Student: The target is a bacterial nucleotidyltransferase domain-containing protein: MHEKSFNSVQIFYPEFSKKHILNILSKNIHRLNEVLPLAKVILFGSYAKGRYSIESDVDLLIVYKGDRKSDVYSTVKKILRIPRLEPHIYTEGEYEEMKDTIGKMLSDGCEVIW

The starting design is an 89-residue minibinder: QFENLTFEELIYIIVVAEQNLDKQEEEADSIKSPKKRQKVLEEYYKEYRKIRKEAIKELRKLLKKGRKEADKIIEKSVEELREEFAKQQ

Predicted complex (target, then binder):
């Protein structure tokens, strides 16, 4: 009957909700800190604004302490286990260098995680 | 562009795109300039999203078609049984 209206209201799996993403972060962020000492972690983009769909990436700024490490993207993805994660990873030094660009990324809304 | 692909083929396309993105991230990790690295990664994710969006669009069409076919089968089956009960009266 209103199966066509059903097309616009997709069944979104609970594991794709913002609440679920934040729950995953709360469970895994301390483990990440043990191998990649964190200075700052901020959720931004569509998930921070509450305007996301199955197609949306999860935008996460990650700033870590110390010199650059290899394999940080793989490490972050394996430990956090967030679906569709788009990690934006910088050392503290790189973060300072990129502050204008990062400021623009965060300007529409963000949520501090660490 | 992904029309006429099977459900499994479309899922495969997404997984392969994810694996390619993982390789691209490893390559970008070697770029010392954080500004250049951010620009390169932005383009890699842009291409990944484009592929995923197209595949998901076709997957939605397949699921919609499958739902319509299932609904037709259900409706026909109920009607056939209803008619069978009417004959027994």
């Amino acid at each position: 009957m209103h199966e066509k209206s059903f097309n616009s209201v997709q069944i979104f799996y609970p594991e794709f909700s913002k609440k679920h993403i934040l729950n995953i972060l709360s469970k895994n962020i301390h483990r990440l800190n043990e191998v990649l000492p964190l200075a700052k972690v901020i959720l931004f983009g569509s998930y921070a604004k509450g305007r996301y769909s199955i197609e949306s990436d999860v935008d996460l700024l990650i700033v870590y302490k110390g010199d650059r490490k290899s394999d940080v993207y793989s490490t972050v993805k394996k430990i956090l286990r967030i679906p569709r994660l788009e990690p934006h990873i910088y050392t503290e030094g790189e973060y300072e260098e990129m502050k204008d660009t990062i400021g623009k990324m965060l300007s529409d809304g963000c949520e501090v995680i660490w | 562009q992904f029309e006429n692909l099977t459900f499994e083929e479309l899922i495969y396309i997404i997984v392969v795109a994810e694996q390619n993105l993982d390789k691209q991230e490893e390559e970008a990790d070697s770029i010392k300039s954080p500004k250049k690295r951010q620009k390169v990664l932005e383009e890699y994710y842009k291409e990944y999203r484009k592929i995923r969006k197209e595949a998901i669009k076709e997957l939605r069409k397949l699921l919609k078609k499958g739902r319509k076919e299932a609904d037709k089968i259900i409706e026909k089956s109920v009607e056939e049984l209803r008619e069978e009960f009417a004959k027994q009266q």

How does it sit?

Tutor: All structures and outcomes here are computed rather than measured, so real binding may differ. On binder helix 1, Asp22 and Glu25 form salt bridges with target Lys77, while Asp29 meets the target's Arg68 loop. On helix 2, Pro34 and Gln38 rest against target Met98, Arg37 pairs with target Glu94, and Leu41 touches target Tyr73. Farther along, Tyr45, Arg49, Arg52 and Arg60 face the target's acidic Glu55, Asp57 and Glu86.

Student: I'm tempted to drop the variant with Asp29 to Pro, Pro34 to Glu and Gln38 to Glu. Would I miss a better binder?

Tutor: No, predicted binding declines sharply, and no reliable pose emerges. Proline may distort helix 1, and the glutamates may suit the surface around target Glu94, Glu97 and Met98 poorly, but these effects can't be separated.

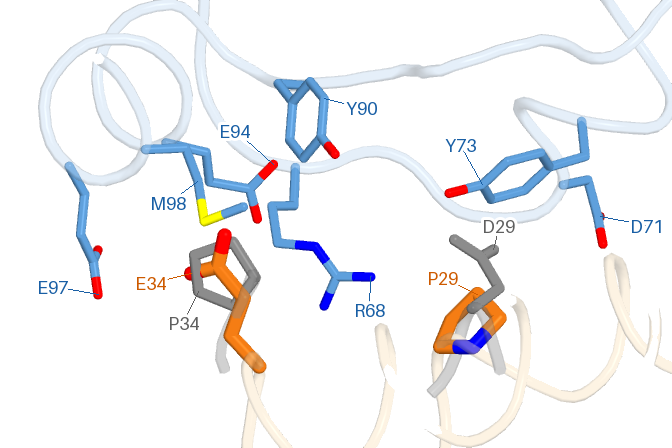
Asp29 to Pro and Pro34 to Glu on the earlier pose near target Arg68 and Met98, with old side chains gray, new ones orange and target residues blue. In every panel, a dashed line is a polar contact in that particular model; the text follows the consensus of the predictions, so the two can differ.

Student: Describe how Leu41 to Met with Lys64 to His binds compared with the running best.

Tutor: About equally, in the prediction. Methionine, also hydrophobic, takes over leucine's contact with target Tyr73, and binder position 64 makes no lasting contact either way.

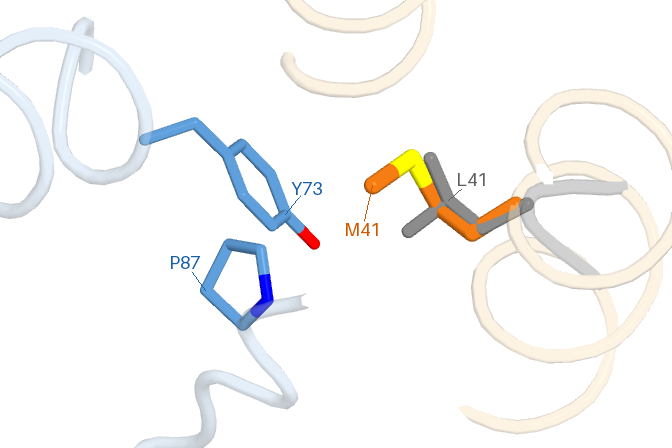
Leu41 to Met beside target Tyr73 and Pro87.

Student: Does Arg37 to Ile with Tyr45 to Leu enhance affinity?

Tutor: No, predicted affinity is greatly diminished, and the pose is uncertain. These nonpolar side chains can't supply the salt bridge to target Glu94 or the hydrogen bond to target Lys77, which may explain it.

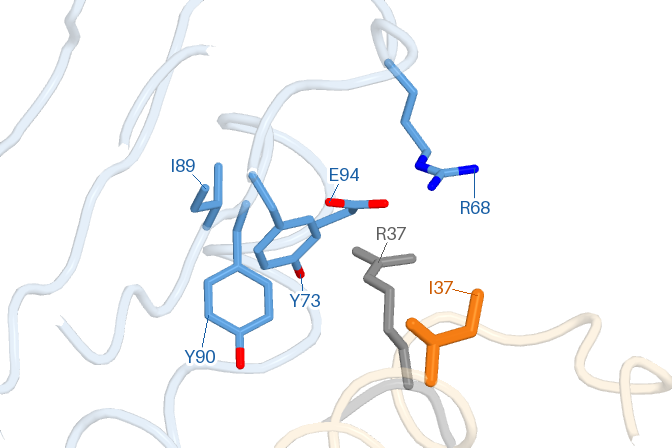
Arg37 to Ile on the earlier pose, near target Arg68 and Glu94.

Student: Would binding be better or worse after Pro34 to Tyr, Gln38 to Met and Tyr45 to Val?

Tutor: Much worse, as modelled, with no dependable placement. Tyrosine may not fit proline's niche among target Tyr90, Glu94, Glu97 and Met98, and valine may fall short of target Glu86.

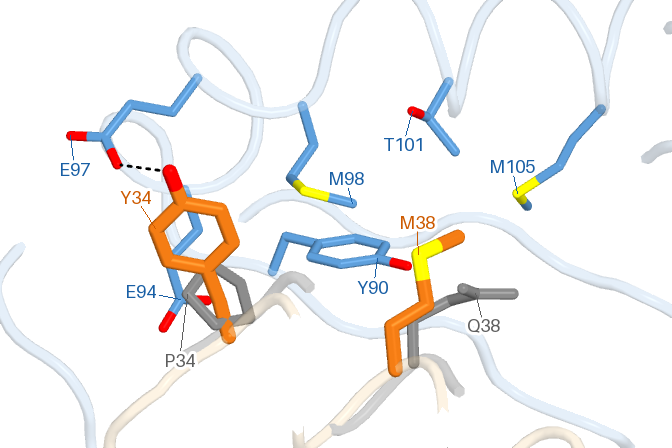
Pro34 to Tyr and Gln38 to Met near target Tyr90, Met98 and Met105.

Student: Should Glu25 to Trp with Arg37 to His go into affinity maturation?

Tutor: It's optional; predicted binding seems unaffected. Their salt bridges to target Lys77 and Glu94 disappear, but the binder shifts and Trp25 lies against target Tyr73 and Pro87. New packing may offset the lost charge pairs.

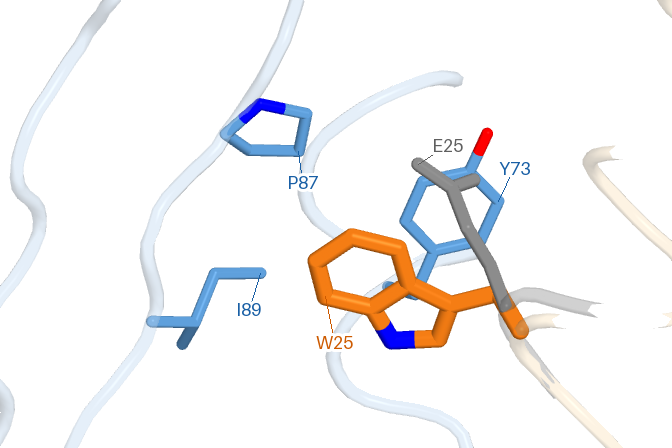
Glu25 to Trp near target Tyr73 and Pro87, with the old binder laid onto the new pose.

Student: Would I miss a better binder by dropping Ile31 to Tyr, Gln38 to Leu and Arg49 to Lys?

Tutor: No, expected binding is about the same. Position 31 still only grazes target Arg68. Leu38 keeps target Met98 while losing Met105, and Lys49, still positive, preserves the bridges to target Asp57 and Glu86.

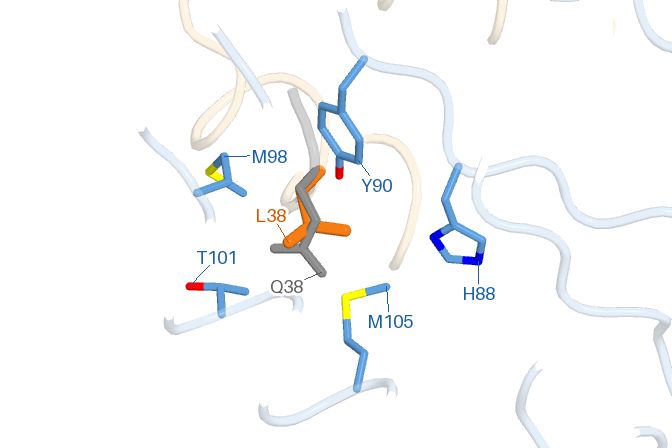
Gln38 to Leu near target Met98 and Met105.

Student: How does the variant with Asp22 to Gln and Asp29 to Ser compare?

Tutor: It's predicted to bind much as the running best does. Their salt bridges to target Lys77 and Arg68 go, so both look dispensable. Ser29 retains its backbone hydrogen bond to target Arg68 and bonds to the backbone of target Ser70.

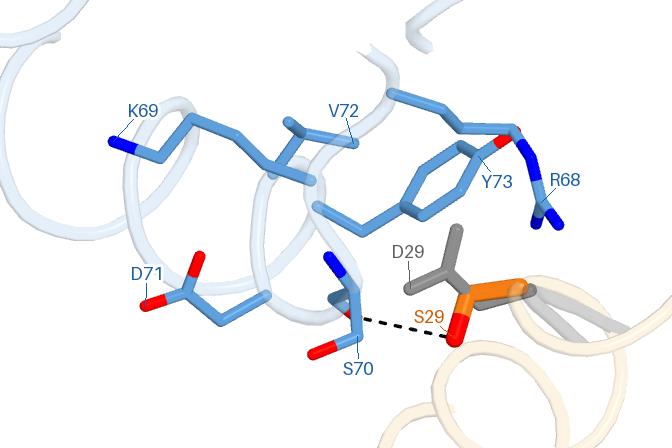
Asp29 to Ser beside target Arg68, Ser70 and Tyr73.

Student: Do Leu41 to Trp and Arg52 to Ala enhance affinity?

Tutor: No, computed affinity is diminished. Tryptophan extends beyond target Tyr73 to Glu86, Pro87 and His88, but alanine gives up arginine's hydrogen bonds to the target backbone at Ile54 and Glu55. That loss may outweigh the added packing.

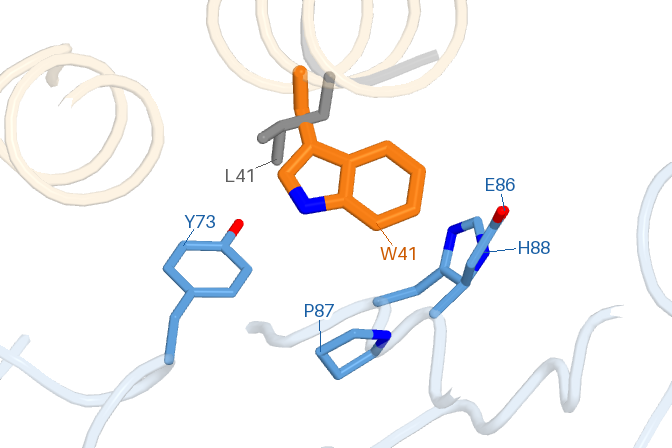
Leu41 to Trp among target Tyr73, Glu86, Pro87 and His88.

Student: Better or worse after Gln38 to Phe and Tyr45 to Arg?

Tutor: Better, by prediction, making this the running best. Phe38 covers target Thr101 as well as Met98 and Met105, a largely nonpolar patch suited to an aromatic ring. Arg45 trades the hydrogen bond to target Lys77 for one to the backbone of target Pro87, and brings positive charge beside Glu86. Either substitution could be responsible.

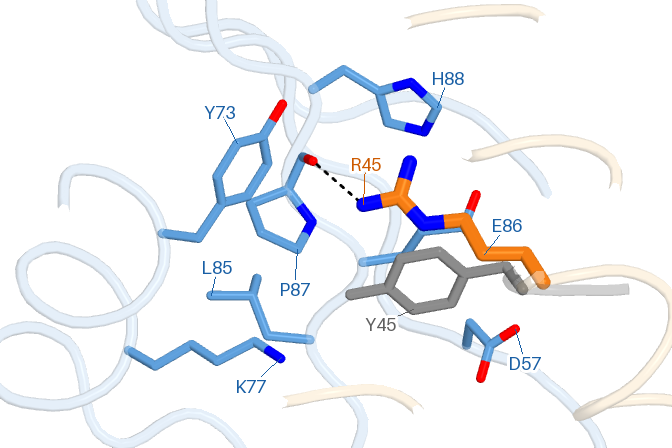
Tyr45 to Arg near target Lys77, Glu86 and Pro87.

Student: On that background, should Glu26 to Tyr with Asp29 to Glu go into maturation?

Tutor: Optional; modelled binding hardly changes. Tyr26 leaves target Ser74 and rests on target Asp71. Glu29 keeps aspartate's contacts and adds a bond to the backbone of target Val72, but its charge approaches target Asp71, perhaps cancelling any gain.

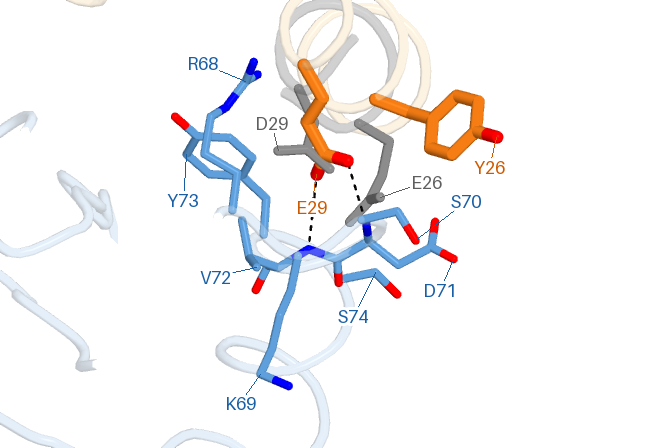
Asp29 to Glu and Glu26 to Tyr near target Asp71, Val72 and Ser74.

Student: I'm tempted to drop Arg37 to Glu, Arg49 to Tyr and Ile56 to His. Would I be missing anything?

Tutor: No, drop them; predicted binding falls steeply. In a shifted pose, Glu37 pairs with target Arg68 but faces the like charge of target Glu94. Tyr49 loses the bridges to target Asp57 and Glu86, and His56 loses target Ile54. Poorer charge matching is a plausible cause.

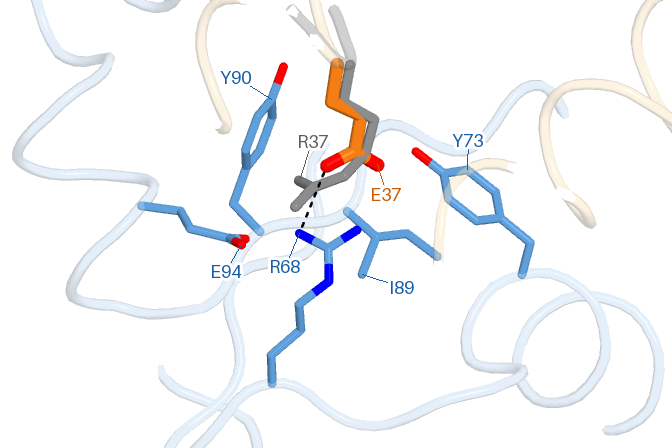
Arg37 to Glu near target Arg68 and Glu94.

Student: Describe binding with Phe7 to Leu and Ile11 to Thr.

Tutor: It's expected to match the running best. Neither binder position holds a consistent target contact before or after.

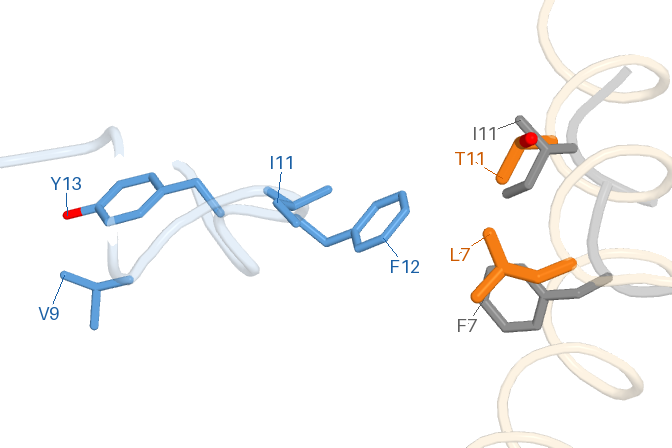
Binder Phe7 to Leu and Ile11 to Thr, with target Phe12 and Tyr13.

Student: Does Asp29 to Ile with Ile56 to Asn enhance affinity?

Tutor: No, predicted affinity is comparable. Ile29 keeps the backbone bond to target Arg68 and leans on target Ser70 and Val72. Asn56 gives up packing against target Ile54 and Glu55, possibly offset by new contacts elsewhere, including binder Arg52 pairing with target Asp57.

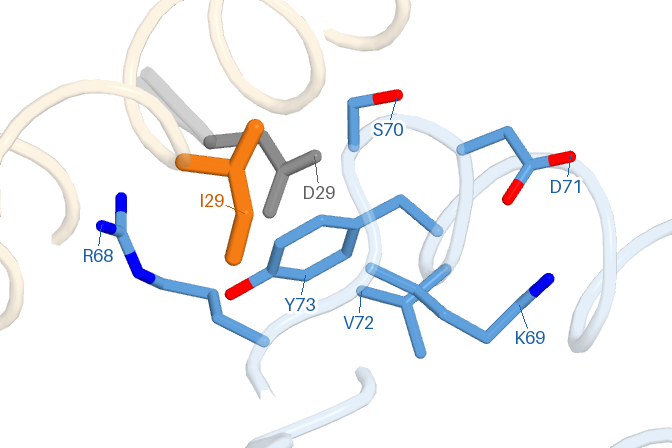
Asp29 to Ile beside target Arg68, Ser70 and Val72.

Student: Would it bind better or worse after Asn20 to His and Asp29 to Asn?

Tutor: Better, as computed, so both carry forward. Asn29 keeps target Arg68 and Tyr73, and bonds to the target backbone at Lys69 instead of Asp71. His20 makes no stable contact, though binder Ile11 and Ile14 now reach target Tyr13. A neutral amide may suit this loop, but neither substitution appears alone.

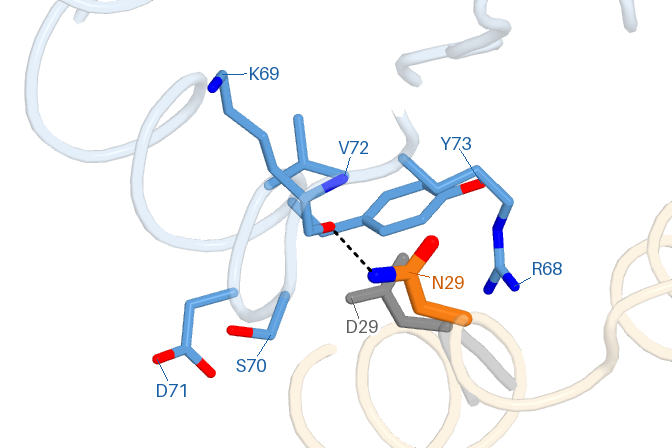
Asp29 to Asn beside target Arg68, Lys69 and Tyr73.

Student: Should Glu26 to Tyr, Leu63 to Lys and Ala70 to Thr go into maturation?

Tutor: They're optional; predicted binding stays level. Tyr26 moves toward target Ser70, Lys63 loses leucine's packing with target Ser8 and Val9, and binder Thr70 hydrogen-bonds to target Glu3. The exchanges may balance.

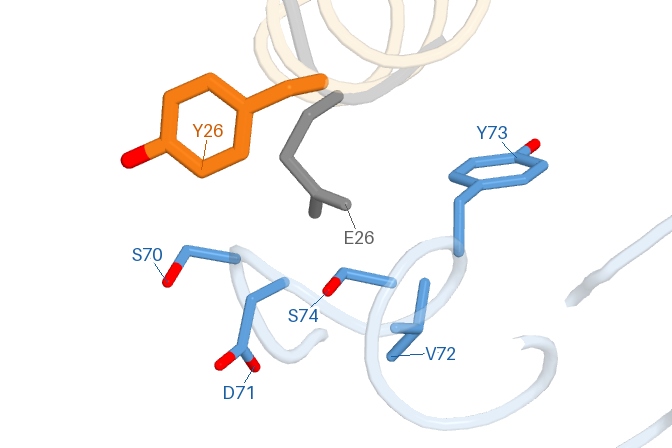
Glu26 to Tyr near target Ser70 and Asp71.

Student: Would dropping Ser30 to Lys, Lys64 to Gly and Gln88 to Leu mean missing a better binder?

Tutor: Yes, keep them; predicted binding improves, giving a new running best. Their own contacts don't explain it: position 30 still just brushes target Arg68, and the others stay unengaged. Elsewhere, Asn29 gains a hydrogen bond to target Arg68, and binder Asp71 and Ile74 settle against target Ile54, while helix 1 loses contacts with target Phe12 and Tyr13.

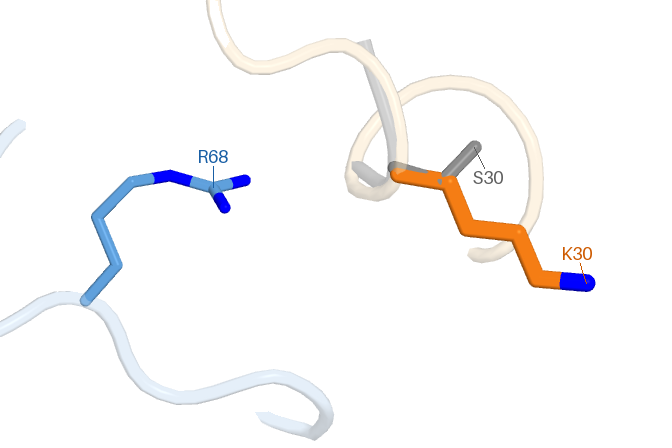
Ser30 to Lys near target Arg68.

Student: How does Glu26 to Asn with Arg60 to Gln compare?

Tutor: Its modelled binding is about the same. Position 26 remains peripheral. Gln60 loses the salt bridge to target Glu55, perhaps compensated by binder Leu41 and Arg82 meeting target Tyr73 and Pro83, respectively.

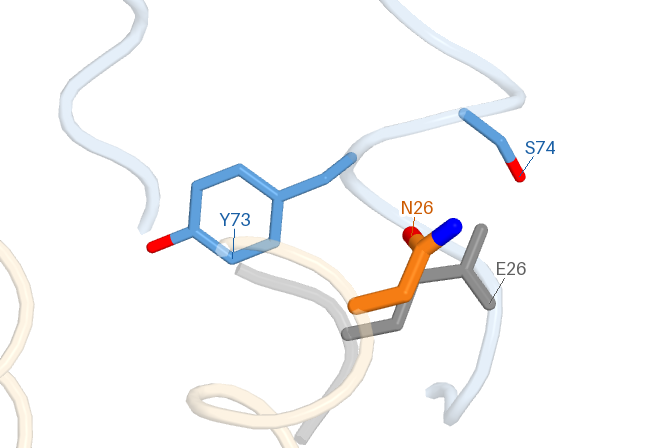
Glu26 to Asn near target Tyr73 and Ser74.

Student: Which design is best overall?

Tutor: The one combining Asn20 to His, Asp29 to Asn, Ser30 to Lys, Gln38 to Phe, Tyr45 to Arg, Lys64 to Gly and Gln88 to Leu. It's predicted to bind far better than the start: QFENLTFEELIYIIVVAEQHLDKQEEEANKIKSPKKRFKVLEEYRKEYRKIRKEAIKELRKLLGKGRKEADKIIEKSVEELREEFAKLQ

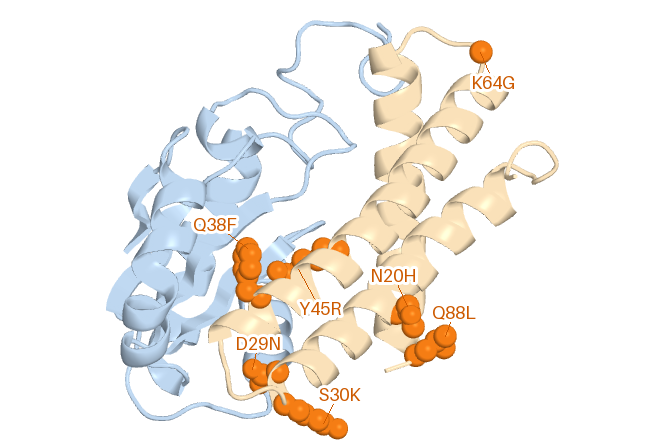
The final complex, target pale blue and binder pale orange, with side chains that differ from the start as orange spheres.

Student: What does this target want from a binder?

Tutor: The predictions favor a helix 2 that starts with nonpolar packing, Pro34 and Phe38 around target Met98, and supplies positive charge: Arg37 by target Glu94, then Arg45, Arg or Lys at 49, and Arg52 along target Glu86, Asp57 and Glu55. Binder position 29 accepts several side chains that preserve its backbone bond to target Arg68, with Asn in the best design. Position 41 accepts Leu or Met, and the salt bridges from 22, 25 and 60 look negotiable.

They disfavor combinations that put proline at 29, replace Pro34, put glutamate at 37 or 38, shrink 45 to an aliphatic residue, or remove the charge at 49 or 52. Because the substitutions come in groups, each of these preferences remains an inference.